# A nanobody against a CYTH domain protein, replacement by replacement

The starting design was a 120-residue nanobody that lay across a mostly helical face of a CYTH domain-containing protein from Streptosporangiaceae, using all three CDRs and part of its framework.

Target sequence: MIVTYTPQGGTEETWDYKQADLTSAEAELVEDATGLTIDEFEVDLMKGRVKCKRALLWLHMRKEHPNLRFSEVDFKVGDLKTEFDREEKRELRERLEKSGLSGPQLEMALKLLADDEPDEPKPVKSPKKDSGATDA

Starting nanobody: QVQLQESGGGLVQPGGSLRLSCAASGSTFYLALIGWYRQDPGKGRELVALIFLGGNTFYAGSVKGRFTISRDNAKNTVYLEMSSLKPEDTAVYYCNAFAPRRGSGPRDFWGQGTQVTVSS

Residues are numbered sequentially along each chain, not by an antibody scheme. In CDR1, Tyr30 rested on the target's Val43, Met46 and Phe84. In CDR2, Phe52 and Phe58 covered a hydrophobic patch that included target Leu96, Leu101, Ala109 and Leu112. CDR3 laid Phe98 and Pro100 along the helix bearing target Glu88, Glu91, Leu92 and Arg95, while the nanobody's Tyr37, Asn96 and Asp108 made polar contacts with that arginine.

All structures and binding outcomes here were computed, and none was measured. Each design was made from, and compared with, the best one so far, called the parent sequence.

## Tyr59→Phe

Tyr59→Phe was predicted to be harmless, but offered no gain and was not kept. This CDR2 residue hydrogen-bonded to target Gln105 through its backbone both before and after, so its hydroxyl was presumably dispensable.

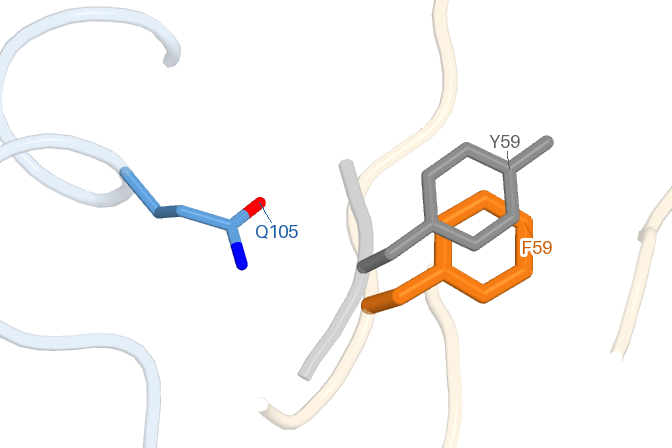
Tyr59→Phe beside target Gln105, with the old side chain in gray, the new one in orange and the target in blue. In every panel, a dashed line is a polar contact in that particular model; the discussion ignores those that don't recur across predictions.

## Asn56→Ile/Arg101→Lys/Arg102→Lys/Asp108→Tyr

Asn56→Ile/Arg101→Lys/Arg102→Lys/Asp108→Tyr was predicted to weaken binding greatly and was discarded. The design could not be placed reliably on the target. In the parent, Asn56 had touched target Leu112, and Asp108 had formed a salt bridge with target Arg95. Losing that charge pair is a plausible cause, though the four replacements cannot be separated.

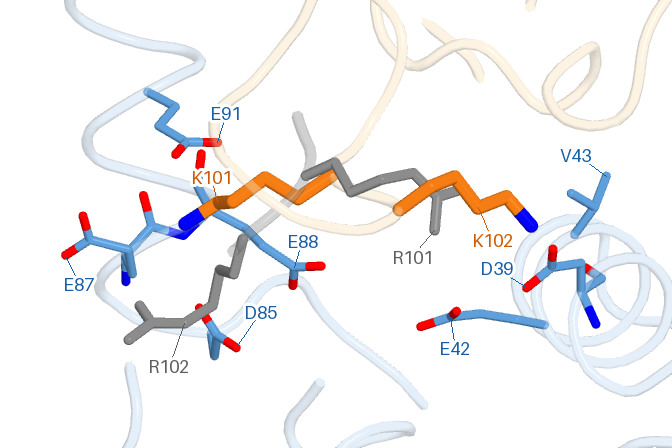
Arg101→Lys and Arg102→Lys laid onto the parent's pose, near target Asp39, Glu42, Glu88 and Glu91.

## Arg101→Gly/Arg102→Gly

Arg101→Gly/Arg102→Gly left predicted affinity about the same, and the parent stayed. In CDR3, Gly101 preserved the backbone hydrogen bond to target Glu91. Arg102 had had no stable partner, and its glycine only grazed the target, so little seems to have been lost.

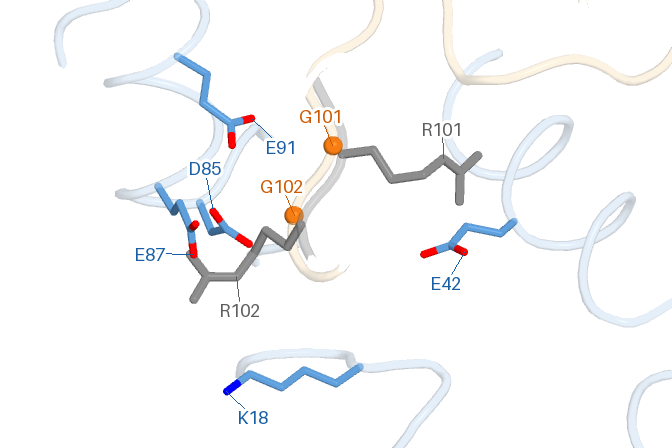
Arg101→Gly and Arg102→Gly, with target Glu42, Asp85, Glu87 and Glu91.

## Tyr30→Phe/Leu53→Tyr

Tyr30→Phe/Leu53→Tyr was predicted to strengthen binding, and this design became the parent sequence. Phe30 kept target Met46 and Phe84 and exchanged Val43 for Lys47. In CDR2, Leu53 had only brushed target Met46, whereas Tyr53 lay against Phe84. The nanobody's Arg102 also reached target Asp39. Two rings around Phe84 may have buried it better, but neither replacement was tested alone.

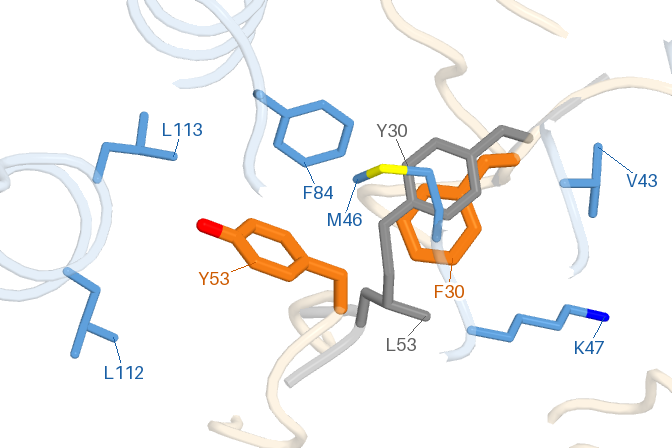
Tyr30→Phe and Leu53→Tyr among target Val43, Met46, Lys47 and Phe84.

## Phe52→Trp/Arg101→Tyr

Phe52→Trp/Arg101→Tyr was strongly disfavored by the calculation and was dropped. Phe52 had sat on target Leu96, Ala109 and Leu112; the tryptophan met Phe84, Leu113 and Asp116 instead. The nanobody shifted, its Phe30 and Ala32 left target Phe84, and Tyr101 lost the backbone bond to target Glu91. The indole may have been too bulky for its site, although the tyrosine could share the blame.

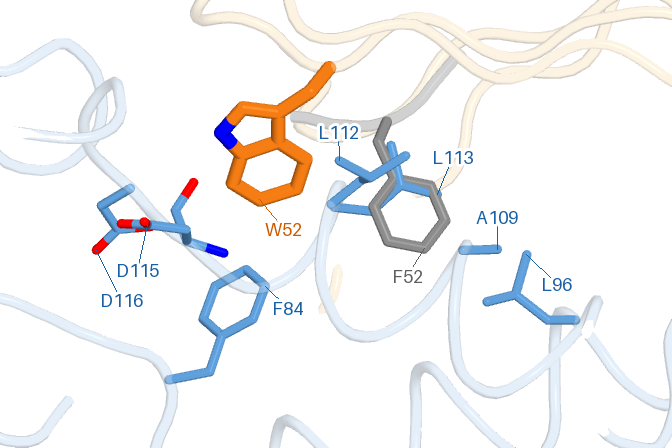
Phe52→Trp, with target Phe84, Leu96, Ala109, Leu112, Leu113 and Asp116.

## Phe52→Met/Asn96→Glu

With Phe52→Met/Asn96→Glu, predicted affinity was essentially unchanged, so the parent was retained. Met52 kept only target Ala109 from the ring's former neighbors, while Glu96 in CDR3 turned a hydrogen bond with target Arg95 into a salt bridge. Better charge pairing may have offset poorer packing, or both effects may have been small.

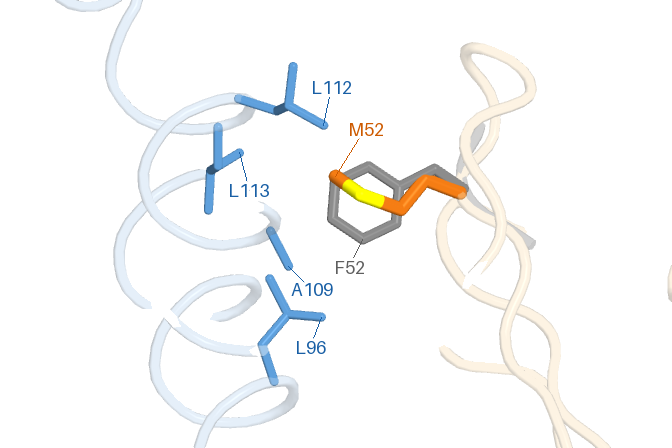
Phe52→Met beside target Leu96, Ala109, Leu112 and Leu113.

## Phe58→Asn

Phe58→Asn was expected to hurt and was not adopted. The ring had spanned target Leu101, Gln105, Met108, Ala109 and Leu112, which the asparagine merely skimmed. The pose moved, and the nanobody's Leu50 lost target Leu101. A short polar amide is probably a poor cover for this largely nonpolar surface.

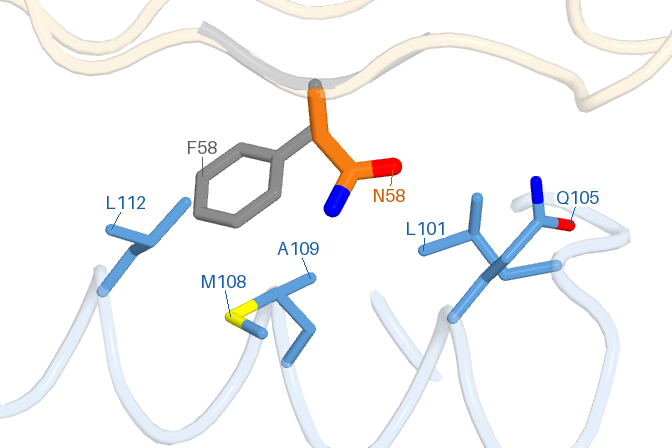
Phe58→Asn near target Leu101, Met108 and Leu112, with the parent laid onto the new pose.

## Phe30→Leu/Asn56→Val/Phe58→Asn/Arg107→Ser

Phe30→Leu/Asn56→Val/Phe58→Asn/Arg107→Ser gave much lower predicted affinity and was set aside. No dependable pose emerged. The design removed rings from both CDR1 and CDR2, along with the salt bridge from Arg107 to target Glu91. Asn58 alone had cost less, which suggests that the other replacements added to the damage.

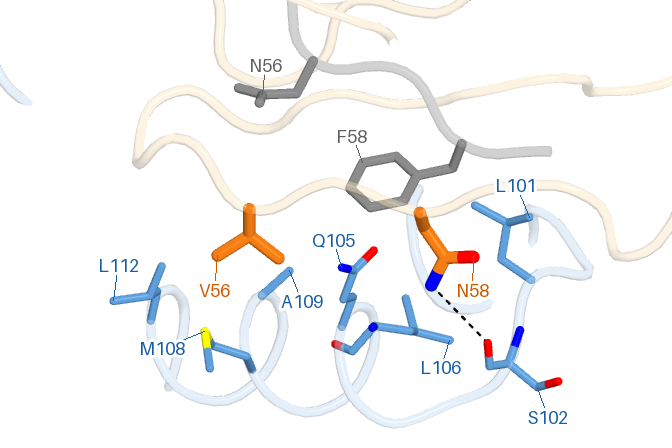
Phe58→Asn and Asn56→Val, with target Leu101, Gln105, Met108 and Leu112.

## Phe98→Arg

Phe98→Arg was predicted to weaken binding sharply and was rejected. The CDR3 ring had lain over target Glu91, Leu92 and Arg95, and without it the calculation found no convincing placement. Arginine probably sacrificed the packing on Leu92 while bringing a positive charge close to Arg95.

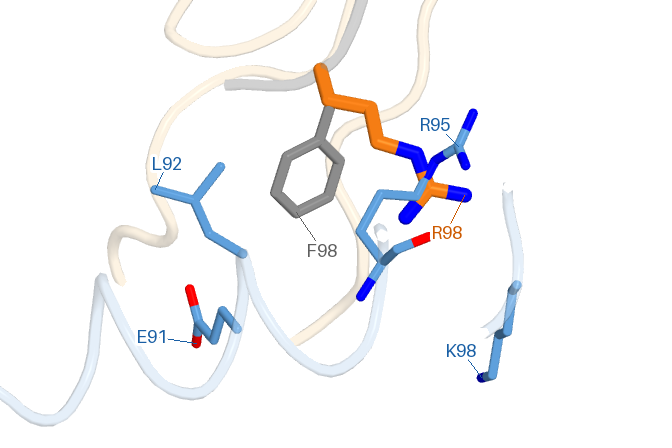
Phe98→Arg laid onto the parent's pose, beside target Glu91, Leu92, Arg95 and Lys98.

## Leu33→Met/Arg101→Lys

Leu33→Met/Arg101→Lys was neutral in the calculation and was not carried forward. Met33 in CDR1 kept target Leu96 and added Arg95, and Lys101 preserved the backbone bond to target Glu91. Framework Tyr37 lost its bond to the backbone of target Ser99, so small gains and losses may have canceled.

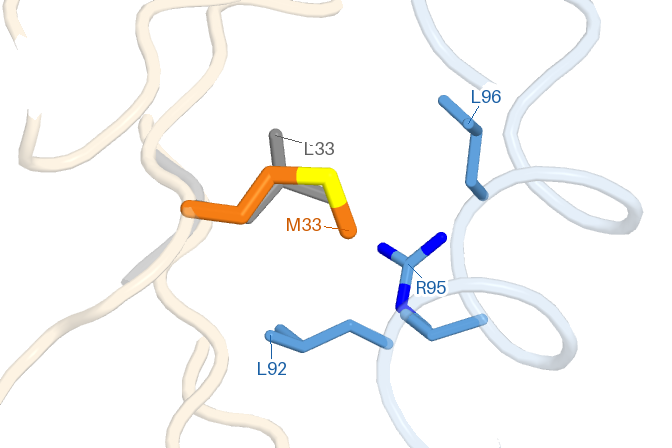
Leu33→Met next to target Leu92, Arg95 and Leu96.

## Phe58→Ser

Phe58→Ser was expected to hurt badly, and the parent stood. There was no trustworthy pose to inspect. Serine is smaller still than asparagine, and presumably left the target's patch around Leu101, Met108 and Leu112 even more exposed.

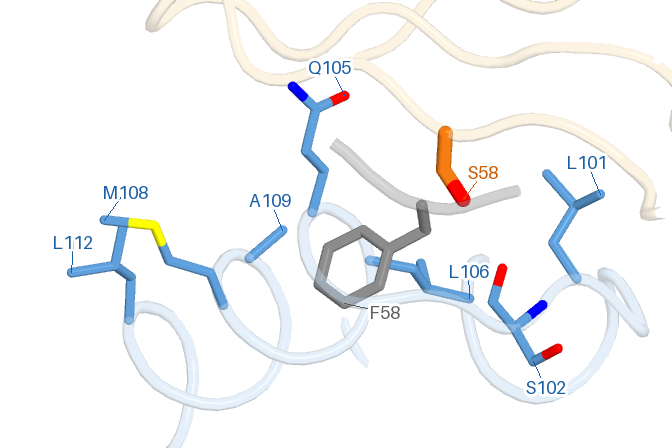
Phe58→Ser, with target Leu101, Gln105, Met108, Ala109 and Leu112.

## Phe52→Leu/Phe58→Ile/Phe98→Leu/Pro100→Val

For Phe52→Leu/Phe58→Ile/Phe98→Leu/Pro100→Val, predicted affinity was far lower, and the design was abandoned. Its position on the target was uncertain. All four sites remained nonpolar, but three rings that had covered the surface around target Leu92 and Leu112 were gone. Hydrophobicity alone was apparently insufficient, and size or shape mattered somewhere in this set.

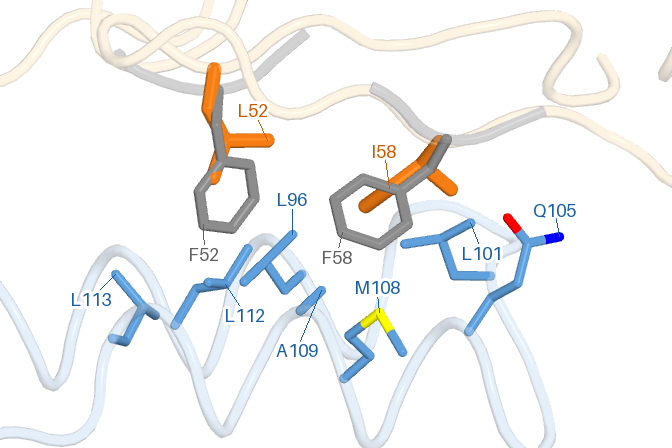
Phe58→Ile and Phe52→Leu laid onto the parent's pose, near target Leu96, Leu101, Ala109 and Leu112.

## Leu33→Ile/Phe58→Tyr

Leu33→Ile/Phe58→Tyr was favored by the calculation and became the parent sequence. Ile33 reached target Leu92 as well as Leu96, and Tyr58 kept the ring's nonpolar partners while releasing target Gln105. In a shifted pose, Asn56 hydrogen-bonded to the backbone of target Leu112, Tyr37 switched from the backbone to the side chain of target Ser99, and Ala32 lost target Phe84 and Leu92. The credit cannot be divided, but the result fits a preference for a ring at nanobody position 58.

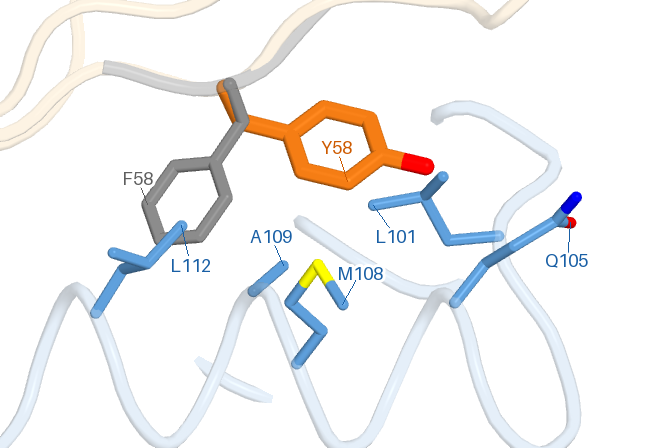
Phe58→Tyr near target Leu101, Gln105, Met108 and Leu112, with the parent laid onto the new pose.

## Arg102→Gly

Arg102→Gly was predicted to be helpful and was carried forward. The arginine had only grazed target Glu88, and the glycine had no lasting partner, so the contacts do not explain the gain. The same replacement had made no difference when paired with Arg101→Gly in the starting design, so its effect may depend on context.

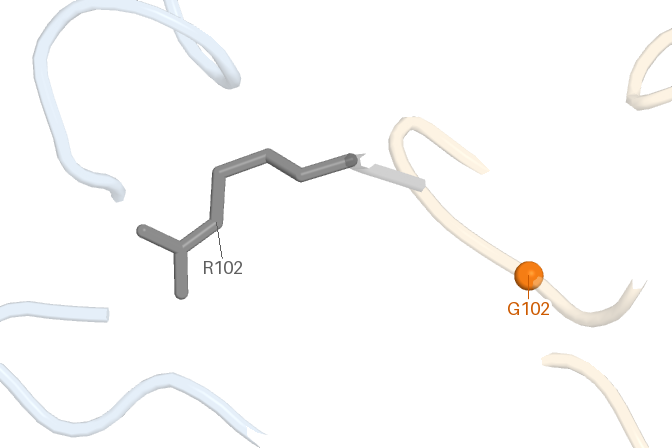
Arg102→Gly, with the parent laid onto the new pose and no target residue near enough to draw.

## Thr28→Asn/Phe29→Val/Pro100→Leu/Gly105→Pro

With Thr28→Asn/Phe29→Val/Pro100→Leu/Gly105→Pro, predicted affinity was higher, and all four entered the parent sequence. In CDR1, Thr28 and Phe29 had scarcely reached target Val43. After a shift in pose, Asn28 hydrogen-bonded to target Asp44 and Lys47, and the Val29 backbone also bonded to that lysine.

In CDR3, Leu100 kept the proline's contacts with target Phe84, Glu88 and Leu92 and added Met46 and Glu91, while Pro105 stayed clear of the target. Both the new hydrogen bonds and leucine's reach between two helices may have contributed, but no design isolated them.

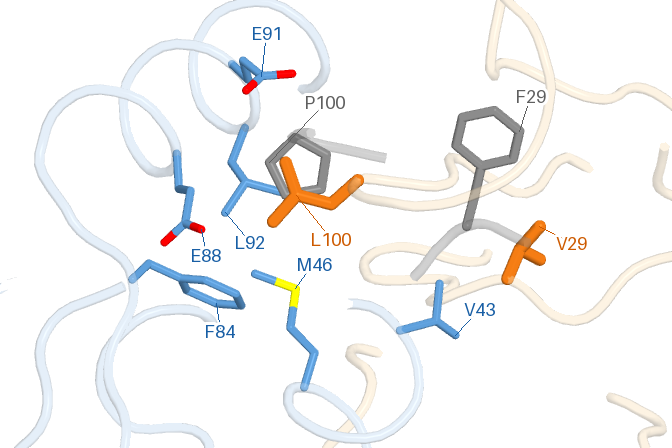
Pro100→Leu and Phe29→Val, with target Val43, Met46, Phe84, Glu88 and Leu92.

## Gly103→Ser/Pro106→Ala

Gly103→Ser/Pro106→Ala was heavily disfavored by the calculation and was not kept. Neither CDR3 position held a steady target contact before or after, so direct contacts offer no explanation. The pose nevertheless moved, breaking the backbone bonds from Val29 to target Lys47 and from Gly55 to target Asp116. The glycine, the proline or both may have helped set the loop's shape.

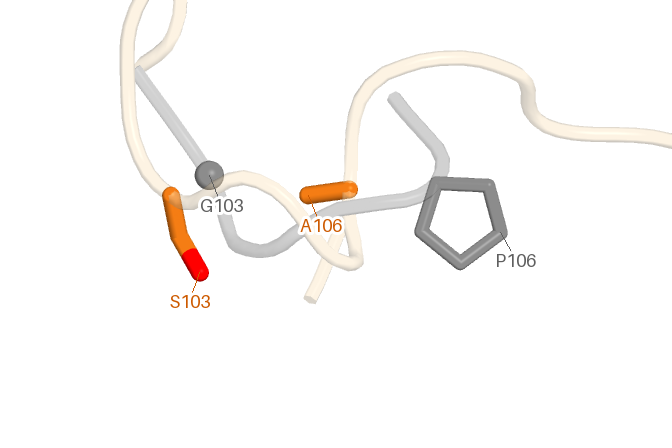
Gly103→Ser and Pro106→Ala, with the parent laid onto the new pose and no target residue within drawing range.

## The resulting nanobody and what the target wants

The best design carried Thr28→Asn/Phe29→Val/Tyr30→Phe/Leu33→Ile/Leu53→Tyr/Phe58→Tyr/Pro100→Leu/Arg102→Gly/Gly105→Pro. Its predicted affinity was far higher than that of the starting design, and its interface was modeled with confidence.

Final nanobody: QVQLQESGGGLVQPGGSLRLSCAASGSNVFLAIIGWYRQDPGKGRELVALIFYGGNTYYAGSVKGRFTISRDNAKNTVYLEMSSLKPEDTAVYYCNAFALRGGSPPRDFWGQGTQVTVSS

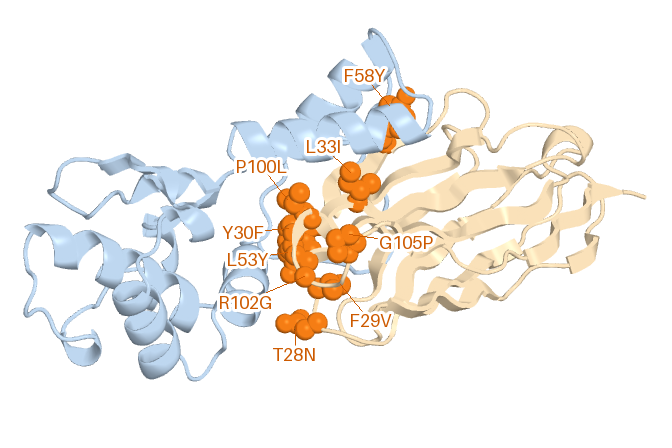
The final complex, with the target in pale blue, the nanobody in pale orange and the side chains that differ from the start as orange spheres.

The predictions favored broad nonpolar cover of the target's helices. The clearest cases were phenylalanine or tyrosine at nanobody position 58, over target Leu101, Met108 and Leu112, and phenylalanine at 98, over target Leu92 and Arg95. Position 52 accepted phenylalanine or, alongside Glu96, methionine. The nanobody's Phe30, Ile33, Tyr53 and Leu100 extended the cover, although each arrived with other replacements.

Around that core, the favored design gave the target's charges polar partners. Its Tyr37, Asn96 and Asp108 held target Arg95, its Asn28 met Asp44 and Lys47, its Arg101 and Arg107 paired with the glutamates around Glu91, and its CDR2 backbone bonded to Asp116.

The predictions argued against small polar residues at nanobody position 58 and arginine at 98. With less certainty, because the replacements were grouped, they also argued against tryptophan at 52, losing Asp108, trading several rings for aliphatic side chains, and disturbing Gly103 and Pro106 in CDR3.